The surface covered by this binder lay across several strands of a cupin domain-containing protein from Clostridia and the loops around them. One loop presented lysine, proline and isoleucine side chains, and beside it lay a histidine-rich patch and an arginine on a strand. The binder was a 68-residue minibinder with three helices and a C-terminal tail. All structures and outcomes described here came from computation, and none was measured.

Target sequence: MYQTIVKKIDDEKWVKNPIHREVYLNTLLDENENQNVIVRLAKILPGGEILPHTHKNQETFYFLEGEGSVLINGERKRVKKGELVNAPAGCEHGILNDTSEEILLYCVFSPIQ

Starting binder sequence: MDELIEEIKNKMRVAKENGDDEELQELGERFNELLEEAEANEDEEEVAEKLREARNEFMDELGREYLV

The predicted pose of the binder on its target:
Amino acid sequence: MYQTIVKKIDDEKWVKNPIHREVYLNTLLDENENQNVIVRLAKILPGGEILPHTHKNQETFYFLEGEGSVLINGERKRVKKGELVNAPAGCEHGILNDTSEEILLYCVFSPIQ
Amino acid sequence: MDELIEEIKNKMRVAKENGDDEELQELGERFNELLEEAEANEDEEEVAEKLREARNEFMDELGREYLV
């Protein structure tokens, strides 16, 4: 049975994504805490990239820090701190960090499965 | 090239099953190097396209732990 919890980021849990470029992930919520969503931070180092890709999960990502070039509906648009992108299931998206600062994203994926 | 892609895919599957994160990182780096080389050569666009398609397959096999 799931319960109401408070999560604090654990800096020891950053893992590098093996395909994307200079992308590190830190999972805050997964199937251990709920049955609907994965909540994850993503960090993109300067010059790094979440390469154009698709997945069956809908993804919402919010820029906590930085800015970058985001592939949206086949076009690149600038997205920055304070802005949110929602990628419906199966829609191609990607994020290039073409700046000298880190990008930090708050990401929610749904459904878990 | 198809044989090499399948070799990398199989090695990633095995590394994921064994929890071998270091091997996953090395395989990902190797794959990205191949793609970058193909993309730098205008005569290899067909190879680059095959590698980009294989990239999606690799991401699927990595599973939700690496979902982004």

In the starting model, the binder's second and third helices met the target loop running from Lys16 to Arg21, while its tail, Arg64 through Val68, reached across to the target's Arg40 and histidines. Each candidate was made from the running best, initially this design, and compared with it. Replacements always refer to the binder.

The first candidate combined Leu24 to Val, Arg55 to Tyr and Glu65 to Met, and the modelled interface deteriorated. On the third helix, Tyr55 kept the arginine's contacts with the target's Ile19 and Leu51, adding His20 and a hydrogen bond to the Ile19 backbone. Val24 settled against the target's Pro18, and Met65 made a backbone hydrogen bond to its Arg40. These added contacts did not explain the loss, which could not be assigned to any one replacement.

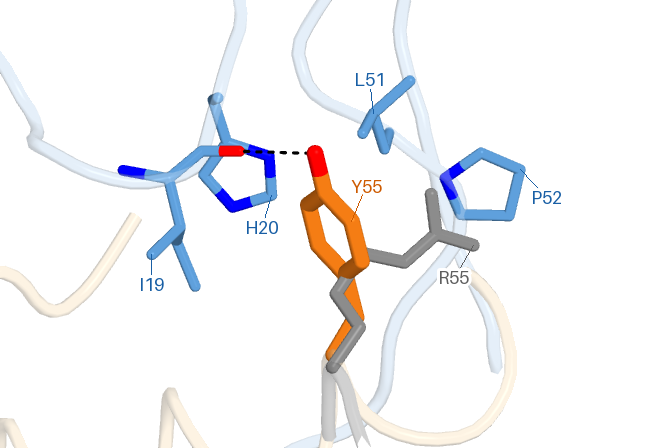
Arg55 to Tyr near the target's Ile19, His20, Leu51 and Pro52, with the old side chain in gray, the new one in orange and target residues in blue. Dashes in these pictures mark polar contacts in a single prediction; the text goes by what most predictions agree on, which may be fewer bonds.

Arg64 to Tyr, at the beginning of the tail, gave a predicted loss. The arginine had formed a salt bridge with the target's Glu31, lain against Ile38 and Ile112, and bonded through its backbone to Arg40. The tyrosine could not be placed with confidence. A long, flexible chain ending in a positive charge probably suited this mixed hydrophobic and acidic site better than a rigid ring.

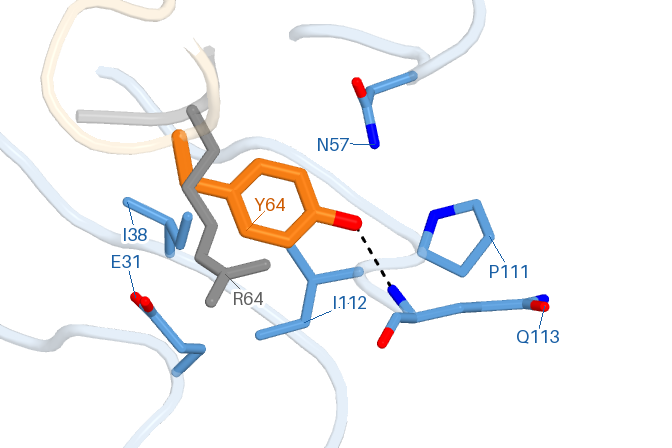
Arg64 to Tyr, with the target's Glu31, Ile38 and Ile112.

With Gln25 to Glu, on the second helix, computed binding was essentially unchanged. The glutamine had rested on the target's Lys16 and Pro18 and hydrogen-bonded to the Lys16 backbone. Glutamate exchanged all this for a salt bridge to the same lysine, apparently an even trade, and the starting design stayed in place.

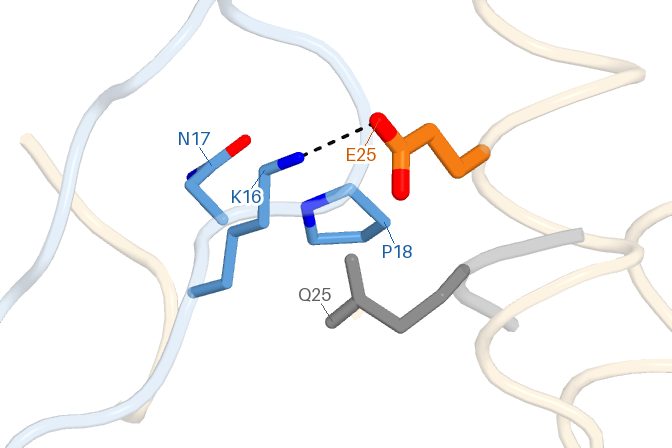
Gln25 to Glu beside the target's Lys16, Asn17 and Pro18.

Next came Leu24 to Met, Leu35 to Ser and Glu61 to Ile, and the modelled interface improved. Met24 only grazed the target's Pro18, as leucine had, Ser35 brushed its Arg21, and position 61 made no lasting contact in either form. Elsewhere, the binder's Leu62 gained contact with the target's Ile19 while Arg55 lost it. The benefit may have come indirectly, from how the helices sat, but no single replacement could be credited. All three were carried into the new running best.

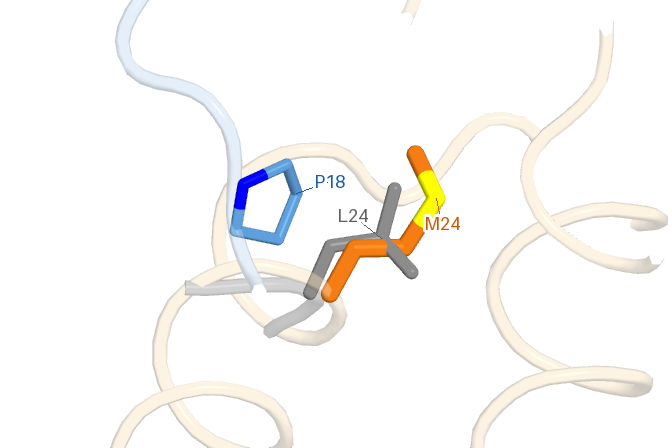
Leu24 to Met and the target's Pro18.

A candidate carrying Gln25 to His, Arg55 to Glu and Val68 to Ala was inferior by the score. His25 reproduced the glutamine's contacts, whereas Glu55 stayed on the target's Leu51 but lacked the arginine's hydrogen bond to the Pro52 backbone. The terminal valine had nestled among the target's His20, Leu25 and Ile50, with backbone hydrogen bonds to His53 and His55; alanine retained only Ile50. An underfilled pocket was a plausible cause, though this combination did not isolate it.

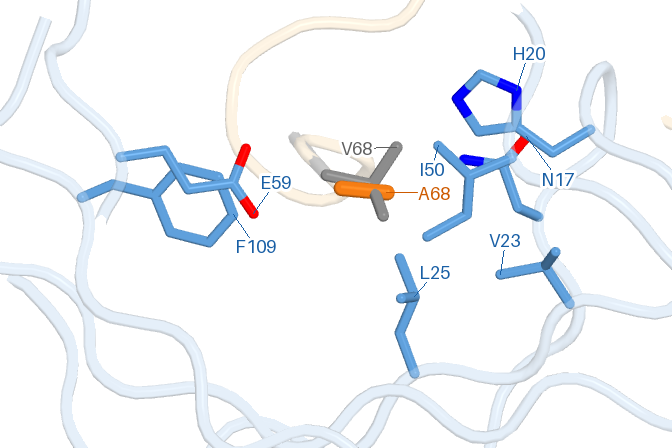
Val68 to Ala among the target's His20, Val23, Leu25 and Ile50.

When Val68 to Met was tried alone, computed binding went down. Methionine kept the valine's packing partners and also reached the target's Val23, but the backbone hydrogen bonds to His53 and His55 gave way to a bond with His93. The longer side chain seemed to shift the end of the tail, suggesting that the pocket favored a close fit over extra bulk.

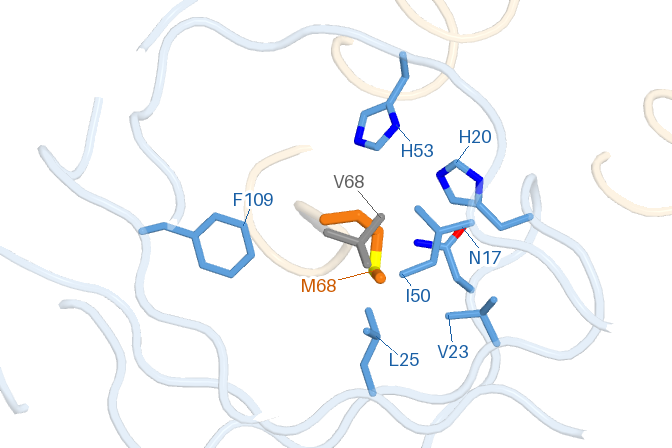
Val68 to Met, with the target's His20, Val23, Leu25, Ile50 and His53.

Glu29 to Tyr made no appreciable difference to the prediction and was not kept. From the second helix, the glutamate had only skimmed the target's Lys16 and Pro18, and the tyrosine skimmed Pro18. The position appeared too peripheral for either a charge or a ring to matter.

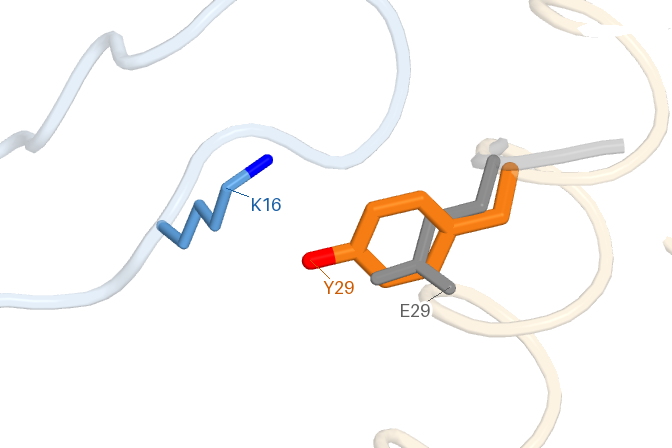
Glu29 to Tyr near the target's Lys16.

For Tyr66 to Ala, the result was a predicted loss. This tail residue kept its backbone hydrogen bond to the target's Asn17, but the ring's packing against Val15 and Pro18 disappeared. Aromatic rings sit well against proline, so the side chain probably supplied something that the backbone bond could not replace.

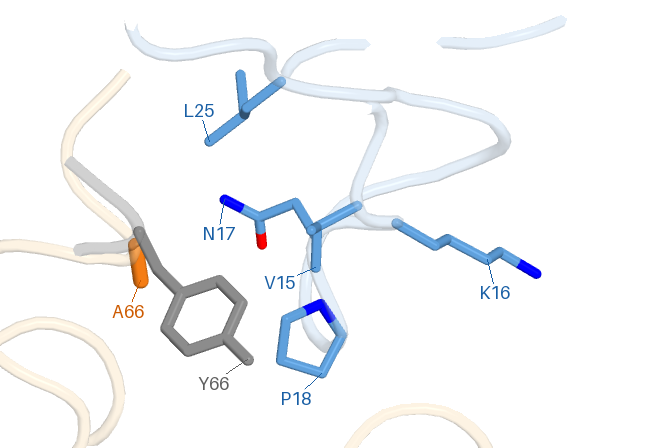
Tyr66 to Ala beside the target's Val15, Asn17 and Pro18.

Gln25 to Leu, Arg64 to Met and Glu65 to Val together lowered computed binding. Leucine still lay on the target's Lys16 and Pro18 but had no side-chain group to hydrogen-bond with. Met64 covered the target's Ile38 and Ile112 while giving up the Glu31 salt bridge, and Val65 bonded through its backbone to Arg40. Losing polar partners may have outweighed the hydrophobic contact, although the individual costs were not separable.

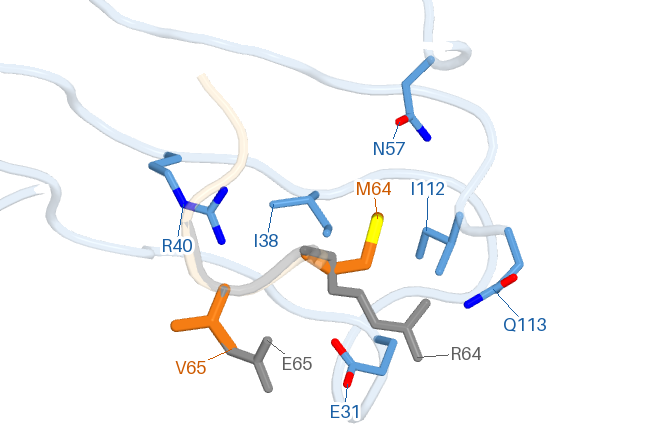
Arg64 to Met and Glu65 to Val, with the target's Glu31, Ile38, Arg40 and Ile112.

The modelled interface deteriorated with Asn56 to Glu, Met59 to Val and Leu67 to Glu. On the third helix, Glu56 preserved the asparagine's packing on the target's His53 and Thr54 and its hydrogen bonds to Thr54, while Val59 touched His53 where methionine had touched Ile19. In the tail, Leu67 had fitted against the target's His55, Asn57 and Phe109. Glutamate gained a hydrogen bond to Asn57 but lost His55, and placing a charge against Phe109 may have contributed to the decline.

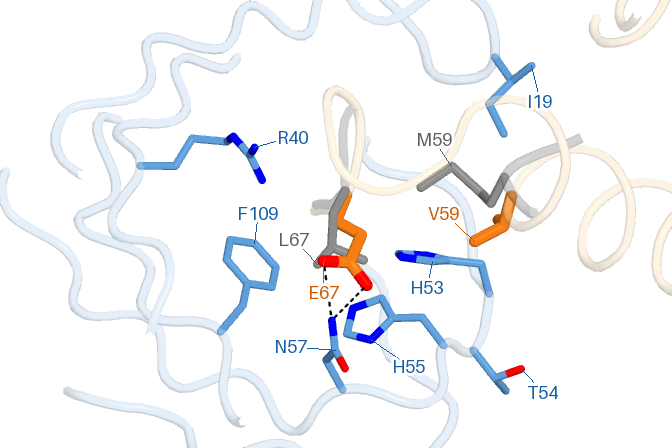
Leu67 to Glu and Met59 to Val, with the target's Ile19, His53, His55, Asn57 and Phe109.

Met59 to Thr produced a predicted gain and became the running best. Methionine had pressed on the target's Ile19, whereas threonine made only glancing contact with Ile19, His53, Thr54 and His55. In the tail, new backbone hydrogen bonds ran from Glu65 to the target's Arg40 and from Val68 to its His93, though Arg64 lost its salt bridge. A small polar residue may have let the tail settle beside the histidines, but the contacts gave no firm explanation.

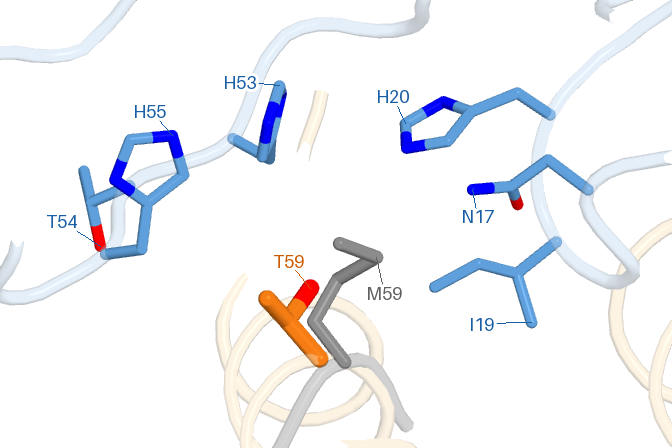
Met59 to Thr, with the target's Ile19, His53, Thr54 and His55.

After Gln25 to Phe, Phe58 to Asn and Leu62 to Gly, computed binding went down sharply. Phe25 touched the target's Lys16 without the glutamine's hydrogen bond or Pro18 contact, and Asn58 put a polar amide against the hydrophobic Ile19. Gly62 lost the leucine's hold on both Pro18 and Ile19, and glycine also tends to destabilize helices. Other binder residues moved onto that loop without making up the loss, to which any of the replacements could have contributed.

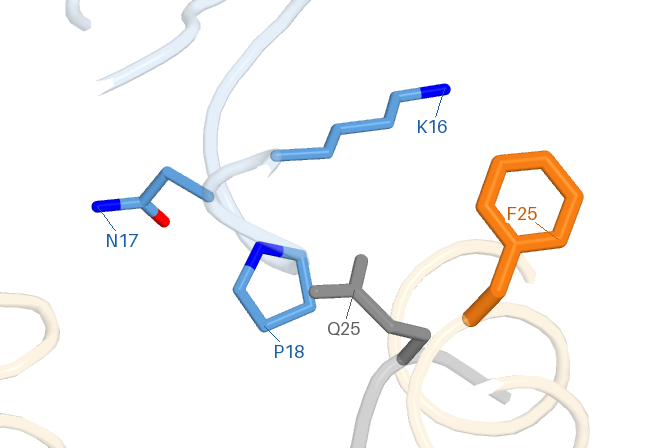
Gln25 to Phe beside the target's Lys16, Asn17 and Pro18.

Leu62 to Val, on its own, was inferior by the score. The shorter side chain still met the target's Ile19 but no longer reached Pro18. As with the glycine, this suggested that the third helix needed enough hydrophobic reach here to span both residues.

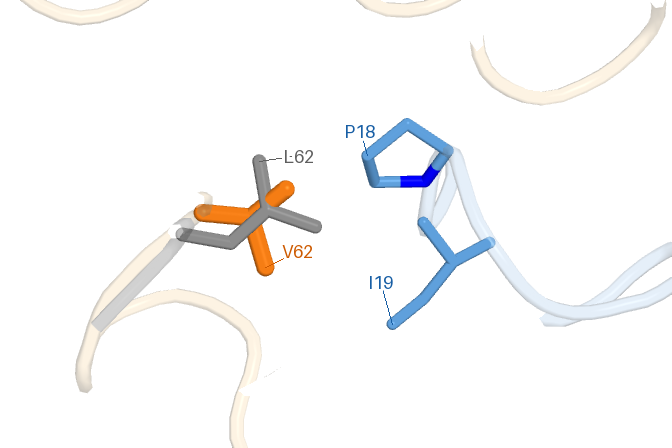
Leu62 to Val, with the target's Pro18 and Ile19.

Glu65 to Met, now tested singly, brought a predicted loss. Both residues made the same backbone hydrogen bond to the target's Arg40, so the direct contacts did not account for it. A negative charge near that arginine may have helped even without a steady salt bridge, which would fit the earlier candidates with Met or Val here.

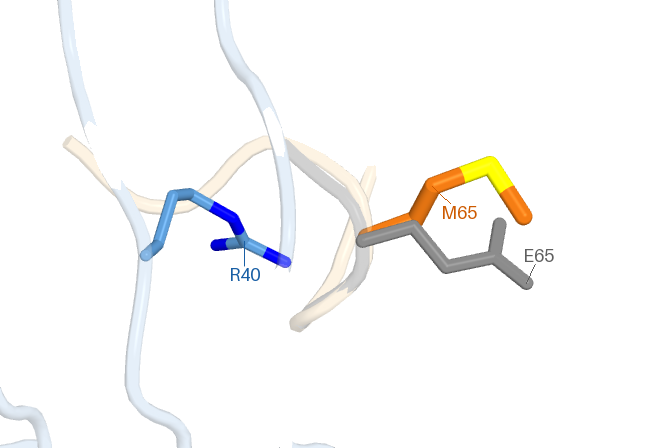
Glu65 to Met next to the target's Arg40.

With Arg55 to Phe, Thr59 to Leu and Leu67 to Val, the modelled interface deteriorated greatly. Phe55 lay on the target's Ile19, His20 and Leu51, giving up the arginine's His53 contact and its hydrogen bond to the Pro52 backbone. Leu59 pressed on the target's His53, Val67 fell short of Asn57, and the binder's Asn56 lost its hydrogen bonds to Thr54. The bulkier helix residues may have disturbed this polar patch, but the shortened tail residue could also have been responsible.

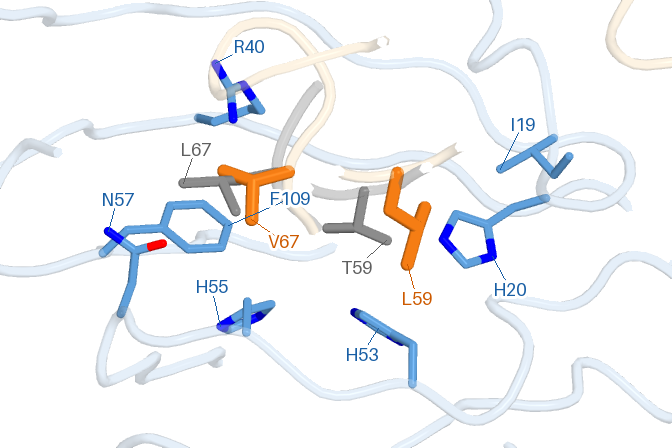
Leu67 to Val and Thr59 to Leu, with the target's His53, His55, Asn57 and Phe109.

Glu33 to Ser left computed binding about level, and the running best stood. Neither residue made sustained contact with the target from this spot on the second helix. A few polar contacts shifted elsewhere, with no evident net effect.

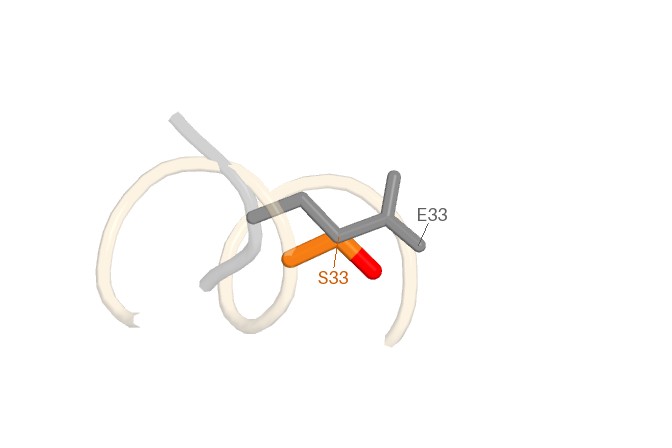
Glu33 to Ser, with no target residue close enough to be drawn.

Phe58 to Leu gave a large predicted gain and was adopted. Both side chains packed against the target's Ile19, so the visible differences lay around them. The binder's Asn32 gained a hydrogen bond to the target's His20 backbone, Arg55 switched from the backbone of Pro52 to that of Ile19, and Arg64 recovered its Glu31 salt bridge. Leucine, smaller than phenylalanine yet hydrophobic unlike the earlier asparagine, probably let the helices fit better around this loop.

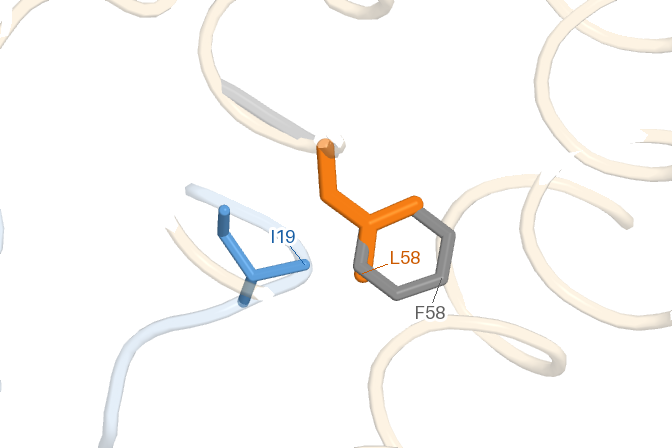
Phe58 to Leu against the target's Ile19.

With Leu67 to Tyr, computed binding went down. Tyrosine kept the leucine's contacts with the target's Arg40, His55, Asn57 and Phe109 and added a hydrogen bond to Asn57. However, the binder's Asn32, Arg55 and Arg64 lost their hydrogen bonds to the target backbone at His20, Ile19 and Ile112, respectively, with Arg55 returning to Pro52. The larger ring may have nudged the whole binder out of its better position.

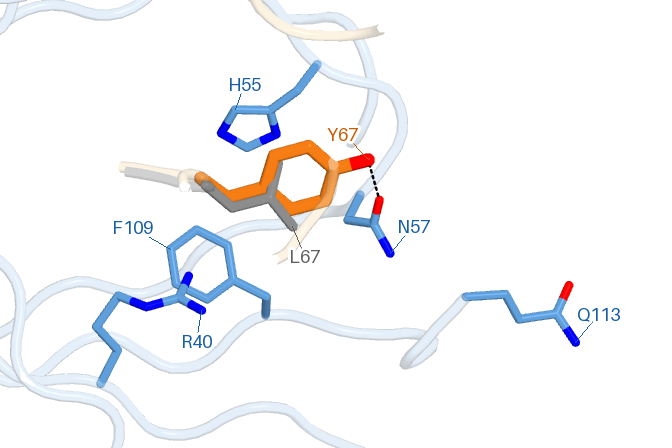
Leu67 to Tyr among the target's Arg40, His55, Asn57 and Phe109.

The best design overall therefore carried Leu24 to Met, Leu35 to Ser, Phe58 to Leu, Met59 to Thr and Glu61 to Ile. It was far superior to the start by the score, and its interface was predicted with confidence.

Final binder sequence: MDELIEEIKNKMRVAKENGDDEEMQELGERFNELSEEAEANEDEEEVAEKLREARNELTDILGREYLV

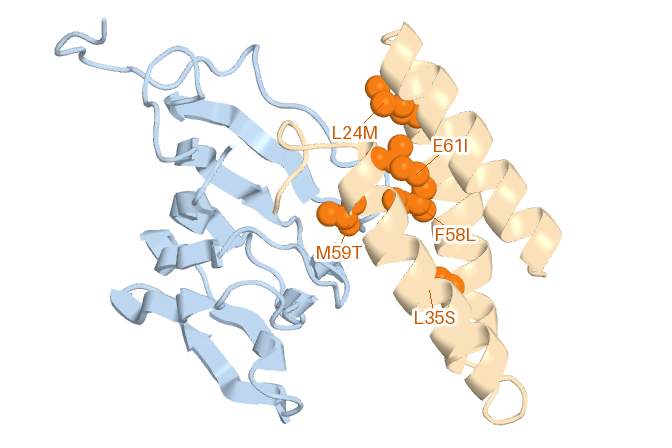
The whole final complex, with the target in pale blue, the binder in pale orange and side chains that differ from the start as orange spheres.

Taken together, the predictions favored moderately sized hydrophobic side chains around the target's Pro18 and Ile19, with leucine at binder position 58 in preference to phenylalanine and at 62 in preference to valine. Threonine suited position 59, beside the target's histidines. Polar residues framed this patch: Gln or Glu at 25 for the target's Lys16, Asn32 and Arg55 for the loop backbone, Glu36 for Arg21 and Asn56 for Thr54. Of these, only position 25 was tested alone. Positions 29 and 33 tolerated the replacements tried.

In the tail, the predictions favored Arg64 between the target's Glu31 and Ile38, Glu65 near its Arg40, an aromatic ring at 66 over Pro18, Leu67 against Phe109, and a compact Val68 in the pocket of His20, Leu25 and Ile50. They argued against aromatic bulk at 64 or 67, a longer side chain at 68, removing the charge at 65, and trimming 62 or 66. Above all, they favored side chains that fitted while preserving the surrounding backbone hydrogen bonds, since an extra local contact often came with a poorer modelled interface.